# Changing a minibinder against an ANTAR domain-containing protein

The target is an ANTAR domain-containing protein from Actinomycetes.

Target sequence: MTAERGDRHDQLAPVVSAAQRVAGIVAARGRGDADGARELMRTFESEGELAGGALLVAELSLGLLHRQTGEPLEDCVRALCVEMESALG

Starting binder: MSEETRKRKPRLYTLAVIIDLIAIVVVPILRREAIRRYENGEITEEELEDELDRIDDLFDTFDDIVDNIKDRIDALD

Here is the predicted structure of the unmutated complex.
């Protein structure tokens, strides 16, 4: 695992590290690598660490959606909630 | 091609990621809670095994939802 160094890296490095591992879990699941996903899951010391990483990945994903669609972030979130209702319904 | 149609594909990609994030956060929390209840004597070993099976089924359901979303994305091409 490698974290970027910078002015605020001591305060942000644990969240970035968690997010990188969460992203790795999403990627492993996408390729059907259950063992790889499980191994990465074992590296988290708490549910809070895992949830923090997941939140950062979600924020980054929404940021990308915002840039790709050109819509305000609030509208991106609203559209996802509509799609979520449809997909779960 | 409408503007809403153009935006549907990236929305679906983002939704698939969000669903996956929910699954990977929620499932371990539920598993730990079930184990804690067993270790504290609140449930039996049989009840623990049943709960862990239900949590595994939930995880499979999240996987199925994500796969369905990916199929919908492929259909937009």
């Amino acid at each position: 695992m490698t974290a970027e160094r910078g002015d605020r890296h001591d305060q942000l490095a644990p969240v970035v590290s968690a997010a990188q591992r969460v992203a790795g879990i999403v990627a492993a699941r996408g390729r059907g690598d259950a063992d790889g996903a499980r191994e990465l899951m074992r590296t988290f010391e708490s549910e809070g660490e895992l949830a923090g990483g997941a939140l950062l990945v979600a924020e980054l994903s929404l940021g990308l959606l915002h840039r790709q669609t050109g819509e305000p972030l609030e509208d991106c979130v609203r559209a996802l909630c509509v799609e979520m209702e449809s997909a779960l319904g | 091609m409408s503007e809403e149609t153009r935006k549907r594909k990236p929305r679906l990609y983002t939704l698939a990621v969000i669903i996956d994030l929910i699954a990977i956060v929620v499932v371990p929390i539920l598993r730990r809670e079930a184990i804690r209840r067993y270790e504290n004597g609140e449930i039996t070993e049989e009840e623990l095994e049943d709960e862990l099976d239900r949590i595994d089924d939930l995880f499979d359901t999240f996987d199925d939802i994500v796969d369905n979303i990916k199929d919908r994305i492929d259909a937009l091409d």

All structures and binding effects described here are predicted by computation, not measured in a laboratory.

## Round 1: P28S and I55T

The binder's P28, in helix 1, rests against target M41, while its I55, in helix 2, makes no lasting contact. Do P28S and I55T leave the target bound more firmly in the prediction?

Result: Yes, predicted binding is firmer, and this becomes the parent sequence. S28 only grazes target M41 and L50, and T55 makes no lasting contact. Binder I24 gains target V26 and L50, and binder V25 shifts from target A51 to L50, though binder R32 loses its salt bridge to target E47. Removing proline may let the helix settle better, but the two changes are not tested separately.

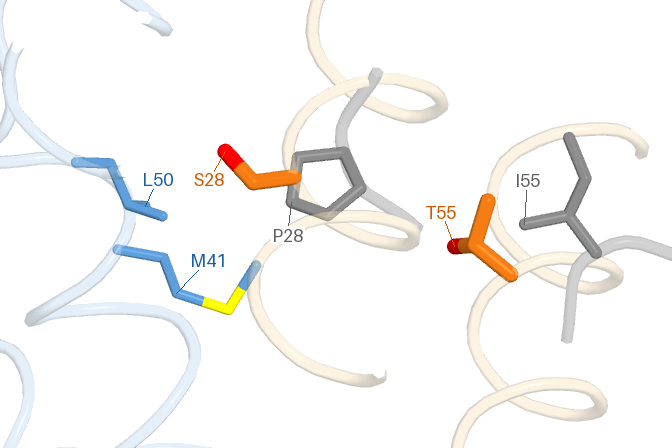
P28S and I55T with target M41 and L50, showing old side chains in gray, new ones in orange and target residues in blue. Dashes in these pictures mark polar contacts in a single prediction; the description keeps to bonds found in a majority of the models.

## Round 2: R32I and F59D

Binder R32, in helix 1, hydrogen-bonds to the target's F44 backbone and touches S46 and E47. Binder F59, in helix 2, lies against target R29 and M41. Do R32I and F59D help or harm predicted binding?

Result: They harm it greatly, and the parent sequence stays. No reliable complex is predicted, perhaps because a loop hydrogen bond and aromatic packing disappear together.

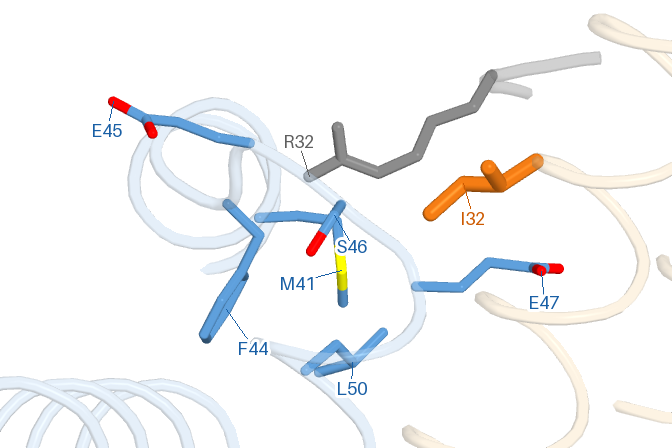
R32I with target M41, F44 to E47, and L50.

## Round 3: R6S and R72Y

Binder R6, in helix 1, grazes target Q68, and binder R72, in helix 2, brushes target S86 and A87. How do R6S and R72Y look for binding?

Result: Very poor; predicted binding deteriorates sharply, with no dependable placement of the binder. Such light contacts do not explain so large a loss.

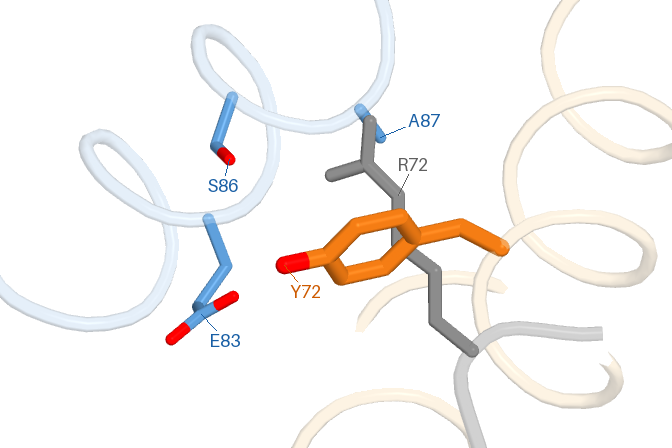
R72Y with target E83, S86 and A87.

## Round 4: A23I and N68E

Binder A23, in helix 1, just reaches target R29, and binder N68, in helix 2, just reaches target A87. Is the variant with A23I and N68E predicted to bind less well than the parent sequence?

Result: Yes, less well in the model. Both light contacts persist, and binder R31 is no longer near the like-charged target R38, so the contacts leave the decline unexplained.

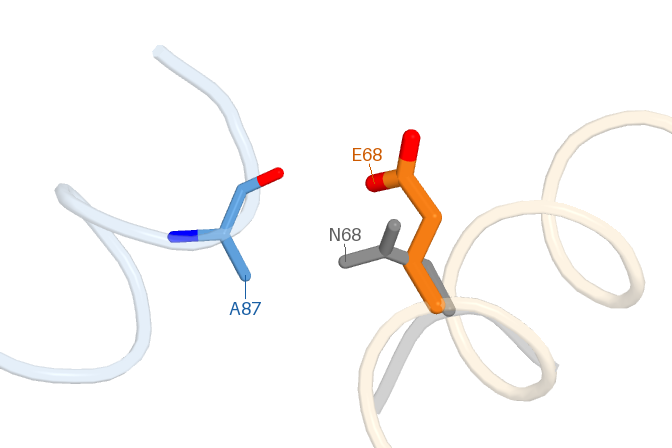
N68E with target A87.

## Round 5: T14I and L21A

In binder helix 1, T14 sits against target S61, L65 and L80, and the binder's L21 against target A54, V57 and A58. Are T14I and L21A expected to give a firmer hold?

Result: No, the computed hold is far weaker, with no trustworthy bound arrangement. Alanine probably leaves the hydrophobic patch underfilled, although this round cannot separate the changes.

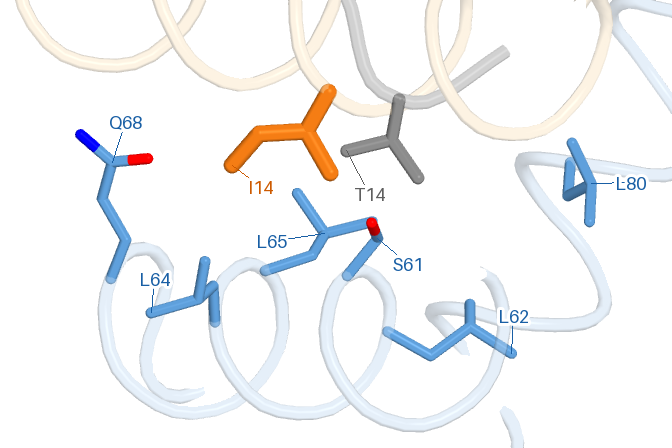
T14I with target S61, L65, L80 and their neighbours.

## Round 6: D20E and R31E

In helix 1, binder D20 touches and forms a salt bridge with target R29, while binder R31 lies near the target's positive R38 and R42. Do D20E and R31E help or harm predicted binding?

Result: Neither, really, so the parent sequence stays. E20 keeps the bridge, and E31 forms bridges to target R38 and R42. Exposed charge pairs may gain little over contact with water.

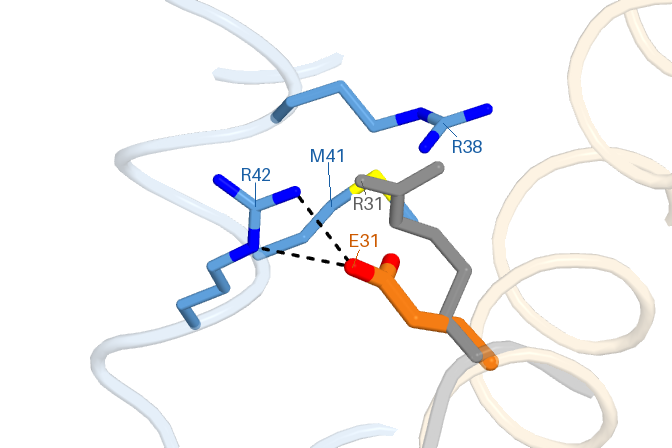
R31E with target R38, M41 and R42.

## Round 7: K7H and L21V

Binder K7, in helix 1, touches target T69 and forms a salt bridge with target E71. Binder L21 covers target A54, V57 and A58. How do K7H and L21V look for binding?

Result: Poor; modelled binding falls steeply. H7 keeps its packing but loses the bridge, V21 misses target A58, and binder I24 and V25 lose target L50. As in round 5, a smaller residue at 21 may be costly, as may the missing charge.

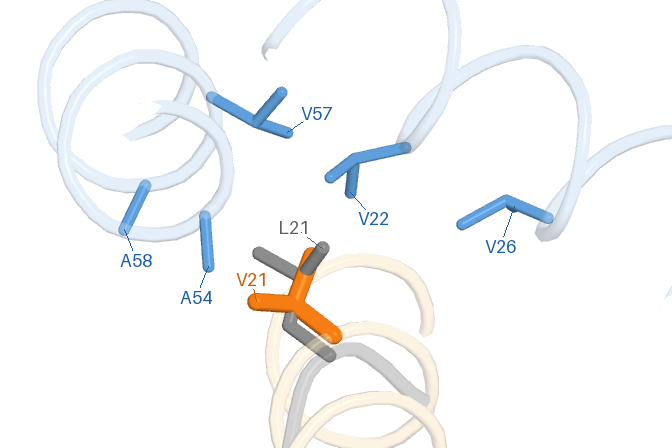
L21V with target V22, V26, A54, V57 and A58.

## Round 8: R32S and D63W

Binder R32 holds target F44, S46 and E47, and binder D63, in helix 2, forms a salt bridge with target R29. With R32S and D63W, is the design expected to bind less well?

Result: Yes, predicted binding is weaker. S32 hydrogen-bonds to target E47 but misses the loop, while W63 lies on target R29 and G30 without a bridge. The new contacts apparently cannot replace the old.

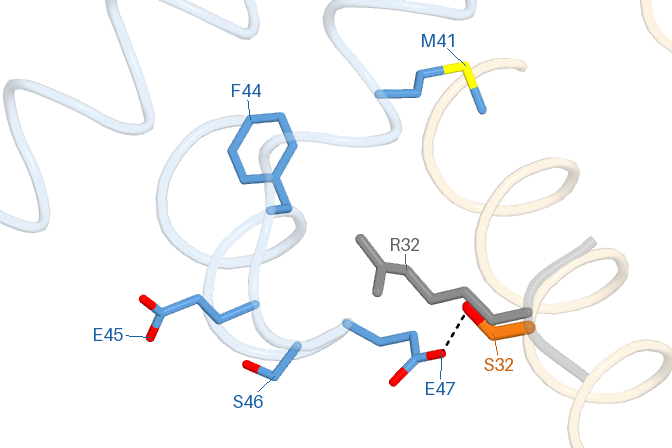
R32S with target M41 and F44 to E47.

## Round 9: I29A and V66I

Binder I29, in helix 1, leans on target E47, while binder V66, in helix 2, has no regular partner. Do I29A and V66I leave the target more firmly bound in the model?

Result: Yes, predicted binding is firmer, and both changes enter the parent sequence. The A29 backbone and binder S28 now hydrogen-bond to target E47, while I66 skims target R29. Alanine may make room for the glutamate, though I66 could also contribute.

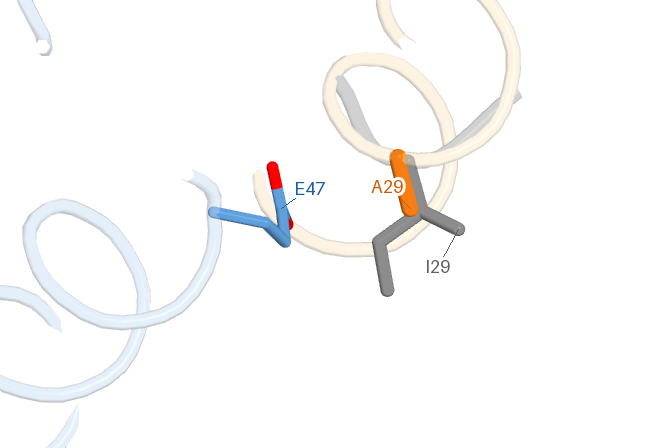
I29A with target E47.

## Round 10: D63E and R72A

Binder D63 pairs with target R29, and binder R72 now hydrogen-bonds to target S86, including its backbone. Do D63E and R72A help or harm predicted binding?

Result: They harm it. E63 only brushes target R29, and A72 has no lasting contact. Losing either polar attachment could account for the decline.

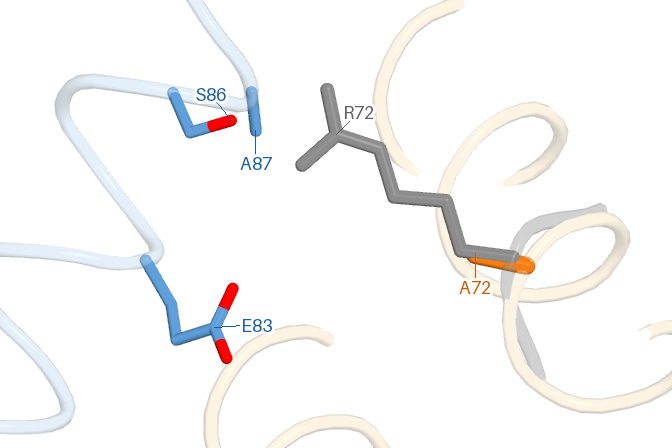
R72A with target E83, S86 and A87.

## Round 11: D20V and R32E

Binder D20 pairs with target R29. Binder R32 now hydrogen-bonds to the target's F44 and E45 backbone and forms a salt bridge with its E47. How do D20V and R32E look for binding?

Result: Very poor; computed binding deteriorates badly, and no convincing complex emerges. Valine cannot form a salt bridge, and glutamate probably both forfeits the loop bonds and repels target E47.

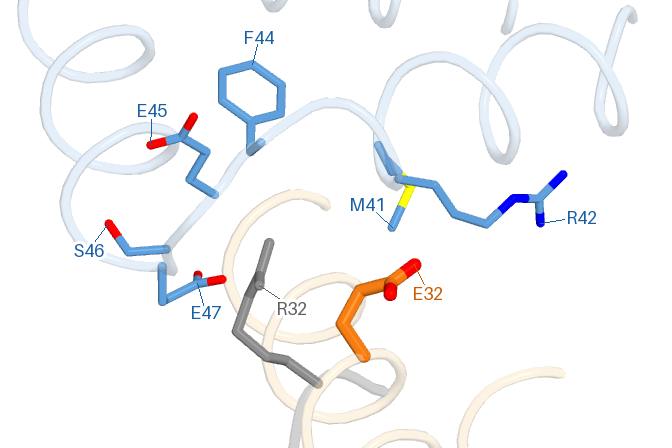
R32E, laid onto the parent sequence's pose, with target M41, R42 and F44 to E47.

## Round 12: D20F and D56F

Binder D20 forms a salt bridge with target R29, as does binder D56, in helix 2, with target R38. Is the variant with D20F and D56F predicted to bind less well?

Result: Yes, far less well, and the model cannot place it reliably. Removing two acidic partners of target arginines is a plausible cause, as is the added bulk.

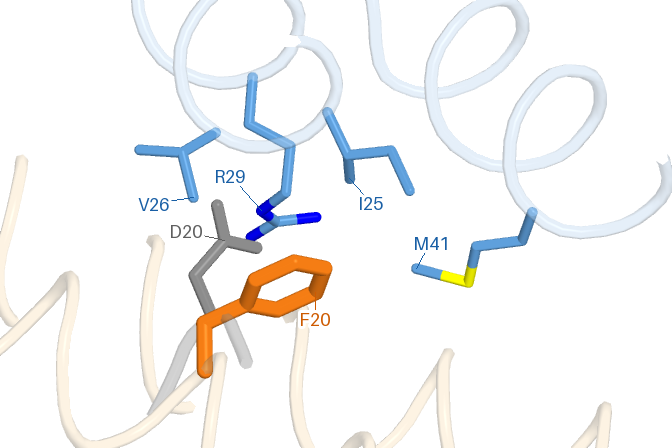
D20F with target I25, V26, R29 and M41.

## Round 13: D63E and I65Y

In helix 2, binder D63 pairs with target R29, and binder I65 rests on target L88. Do D63E and I65Y tighten the predicted hold?

Result: No, they loosen it. Y65 still meets target L88, but E63 again lacks the bridge, and binder A29 loses its hydrogen bond to target E47. Glutamate keeps the charge at 63, so its extra length may be the problem.

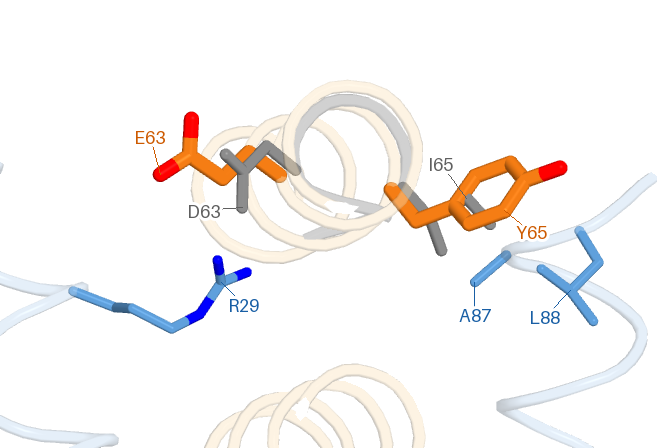
I65Y and D63E with target R29, A87 and L88.

## Round 14: R8H and T14I

In helix 1, binder R8 forms a salt bridge with target E83, and binder T14 touches target S61, L65 and L80. Do R8H and T14I help or harm modelled binding?

Result: Neither, really, and they are not kept. H8 hydrogen-bonds to target E83, which also gains a bridge from binder R72. I14 keeps threonine's partners, suggesting that L21A is the main liability in round 5.

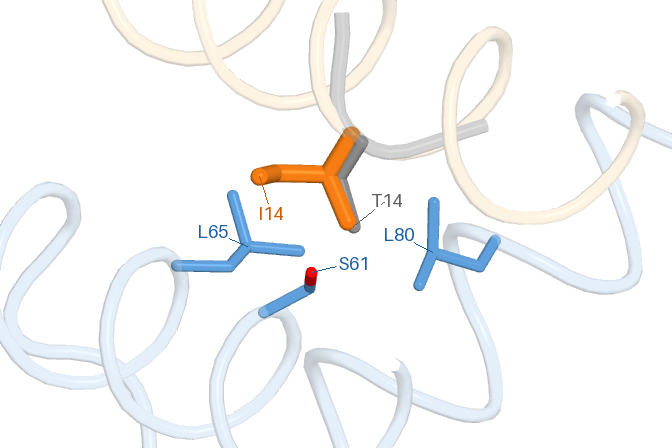
T14I with target S61, L65 and L80.

## Round 15: D20F and R72N

Binder D20 pairs with target R29, and binder R72 hydrogen-bonds to target S86. How do D20F and R72N look for binding?

Result: Poor; predicted binding drops drastically, leaving no credible bound structure. Phenylalanine cannot supply the charge at 20, and asparagine may be too short to stand in for arginine.

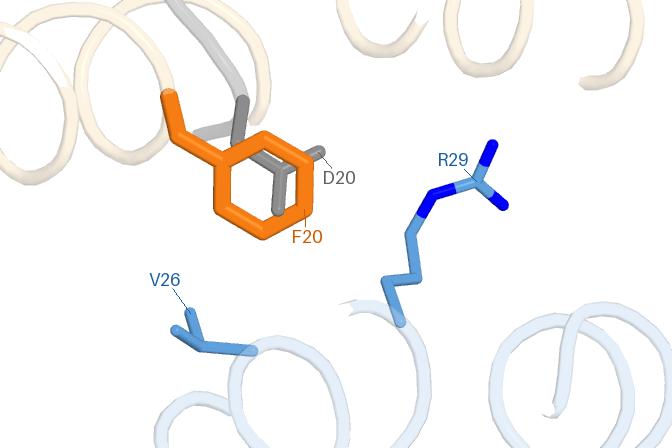
D20F with target V26 and R29.

## Round 16: F59E and R72K

Binder F59 covers target R29 and M41, while binder R72 bonds to both the side chain and backbone of target S86. With F59E and R72K, is the design expected to bind less well?

Result: Yes, less well by prediction. E59 trades its packing for a bridge to target R29, and K72 bonds to target S86 but loses the backbone. Aromatic packing, arginine's branched bonding group, or both seem to matter.

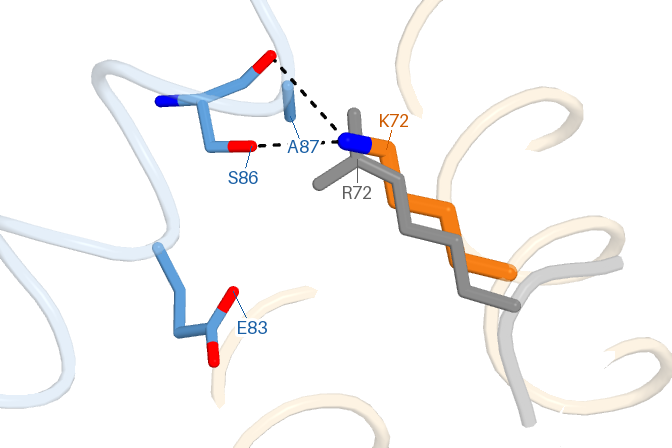
R72K with target E83, S86 and A87.

## Round 17: R31L and R32D

Binder R31 sits near the like-charged target R38, and binder R32 grips the target from F44 to E47. Do R31L and R32D leave the target more firmly bound in the prediction?

Result: No, predicted binding is less firm. L31 removes one like-charge pairing, but D32 creates another with target E47 and loses the loop bonds, which likely outweighs any relief. Binder A29 also loses target E47.

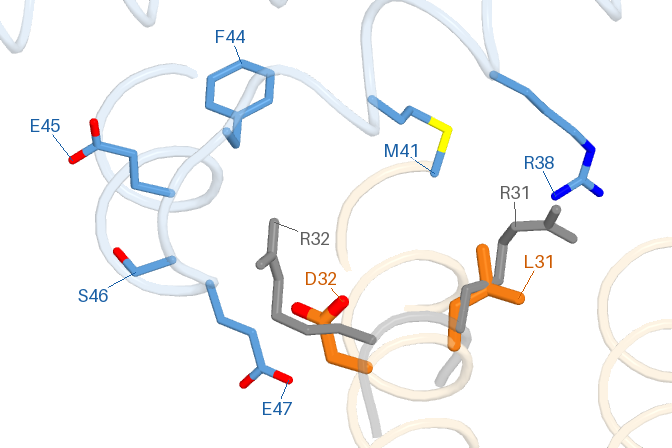
R32D and R31L with target R38, M41 and F44 to E47.

## What this target wants from a binder

The best design carries P28S, I29A, I55T and V66I, and is predicted to bind far better than the start.

Final binder: MSEETRKRKPRLYTLAVIIDLIAIVVVSALRREAIRRYENGEITEEELEDELDRTDDLFDTFDDIIDNIKDRIDALD

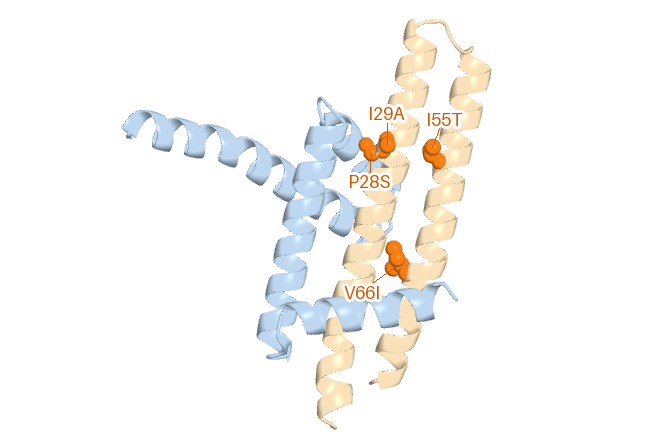
The whole final complex, with the target pale blue, the binder pale orange and side chains that differ from the start as orange spheres.

The predictions favor a largely hydrophobic stripe on binder helix 1, made of T14, L15, I18, L21, I24 and V25, against the target's helices. Position 14 appears to accept isoleucine, whereas 21 seems to need leucine's reach. On binder helix 2, F59, I65 and I69 add packing.

Around that stripe, they favor matched charges: binder K7 and R11 at target E71, an acid at binder 20 and aspartate at 63 facing target R29, and binder D56 at target R38. Arginine suits binder positions 32 and 72, where it reaches the target's backbone, and small residues at binder 28 and 29 appear to accommodate target E47.

Because changes come in pairs, individual roles remain inferences. The predictions argue against shrinking binder L21, removing the charge at 20, or replacing binder R32, F59, D63 or R72, and a new salt bridge does not by itself ensure better computed binding.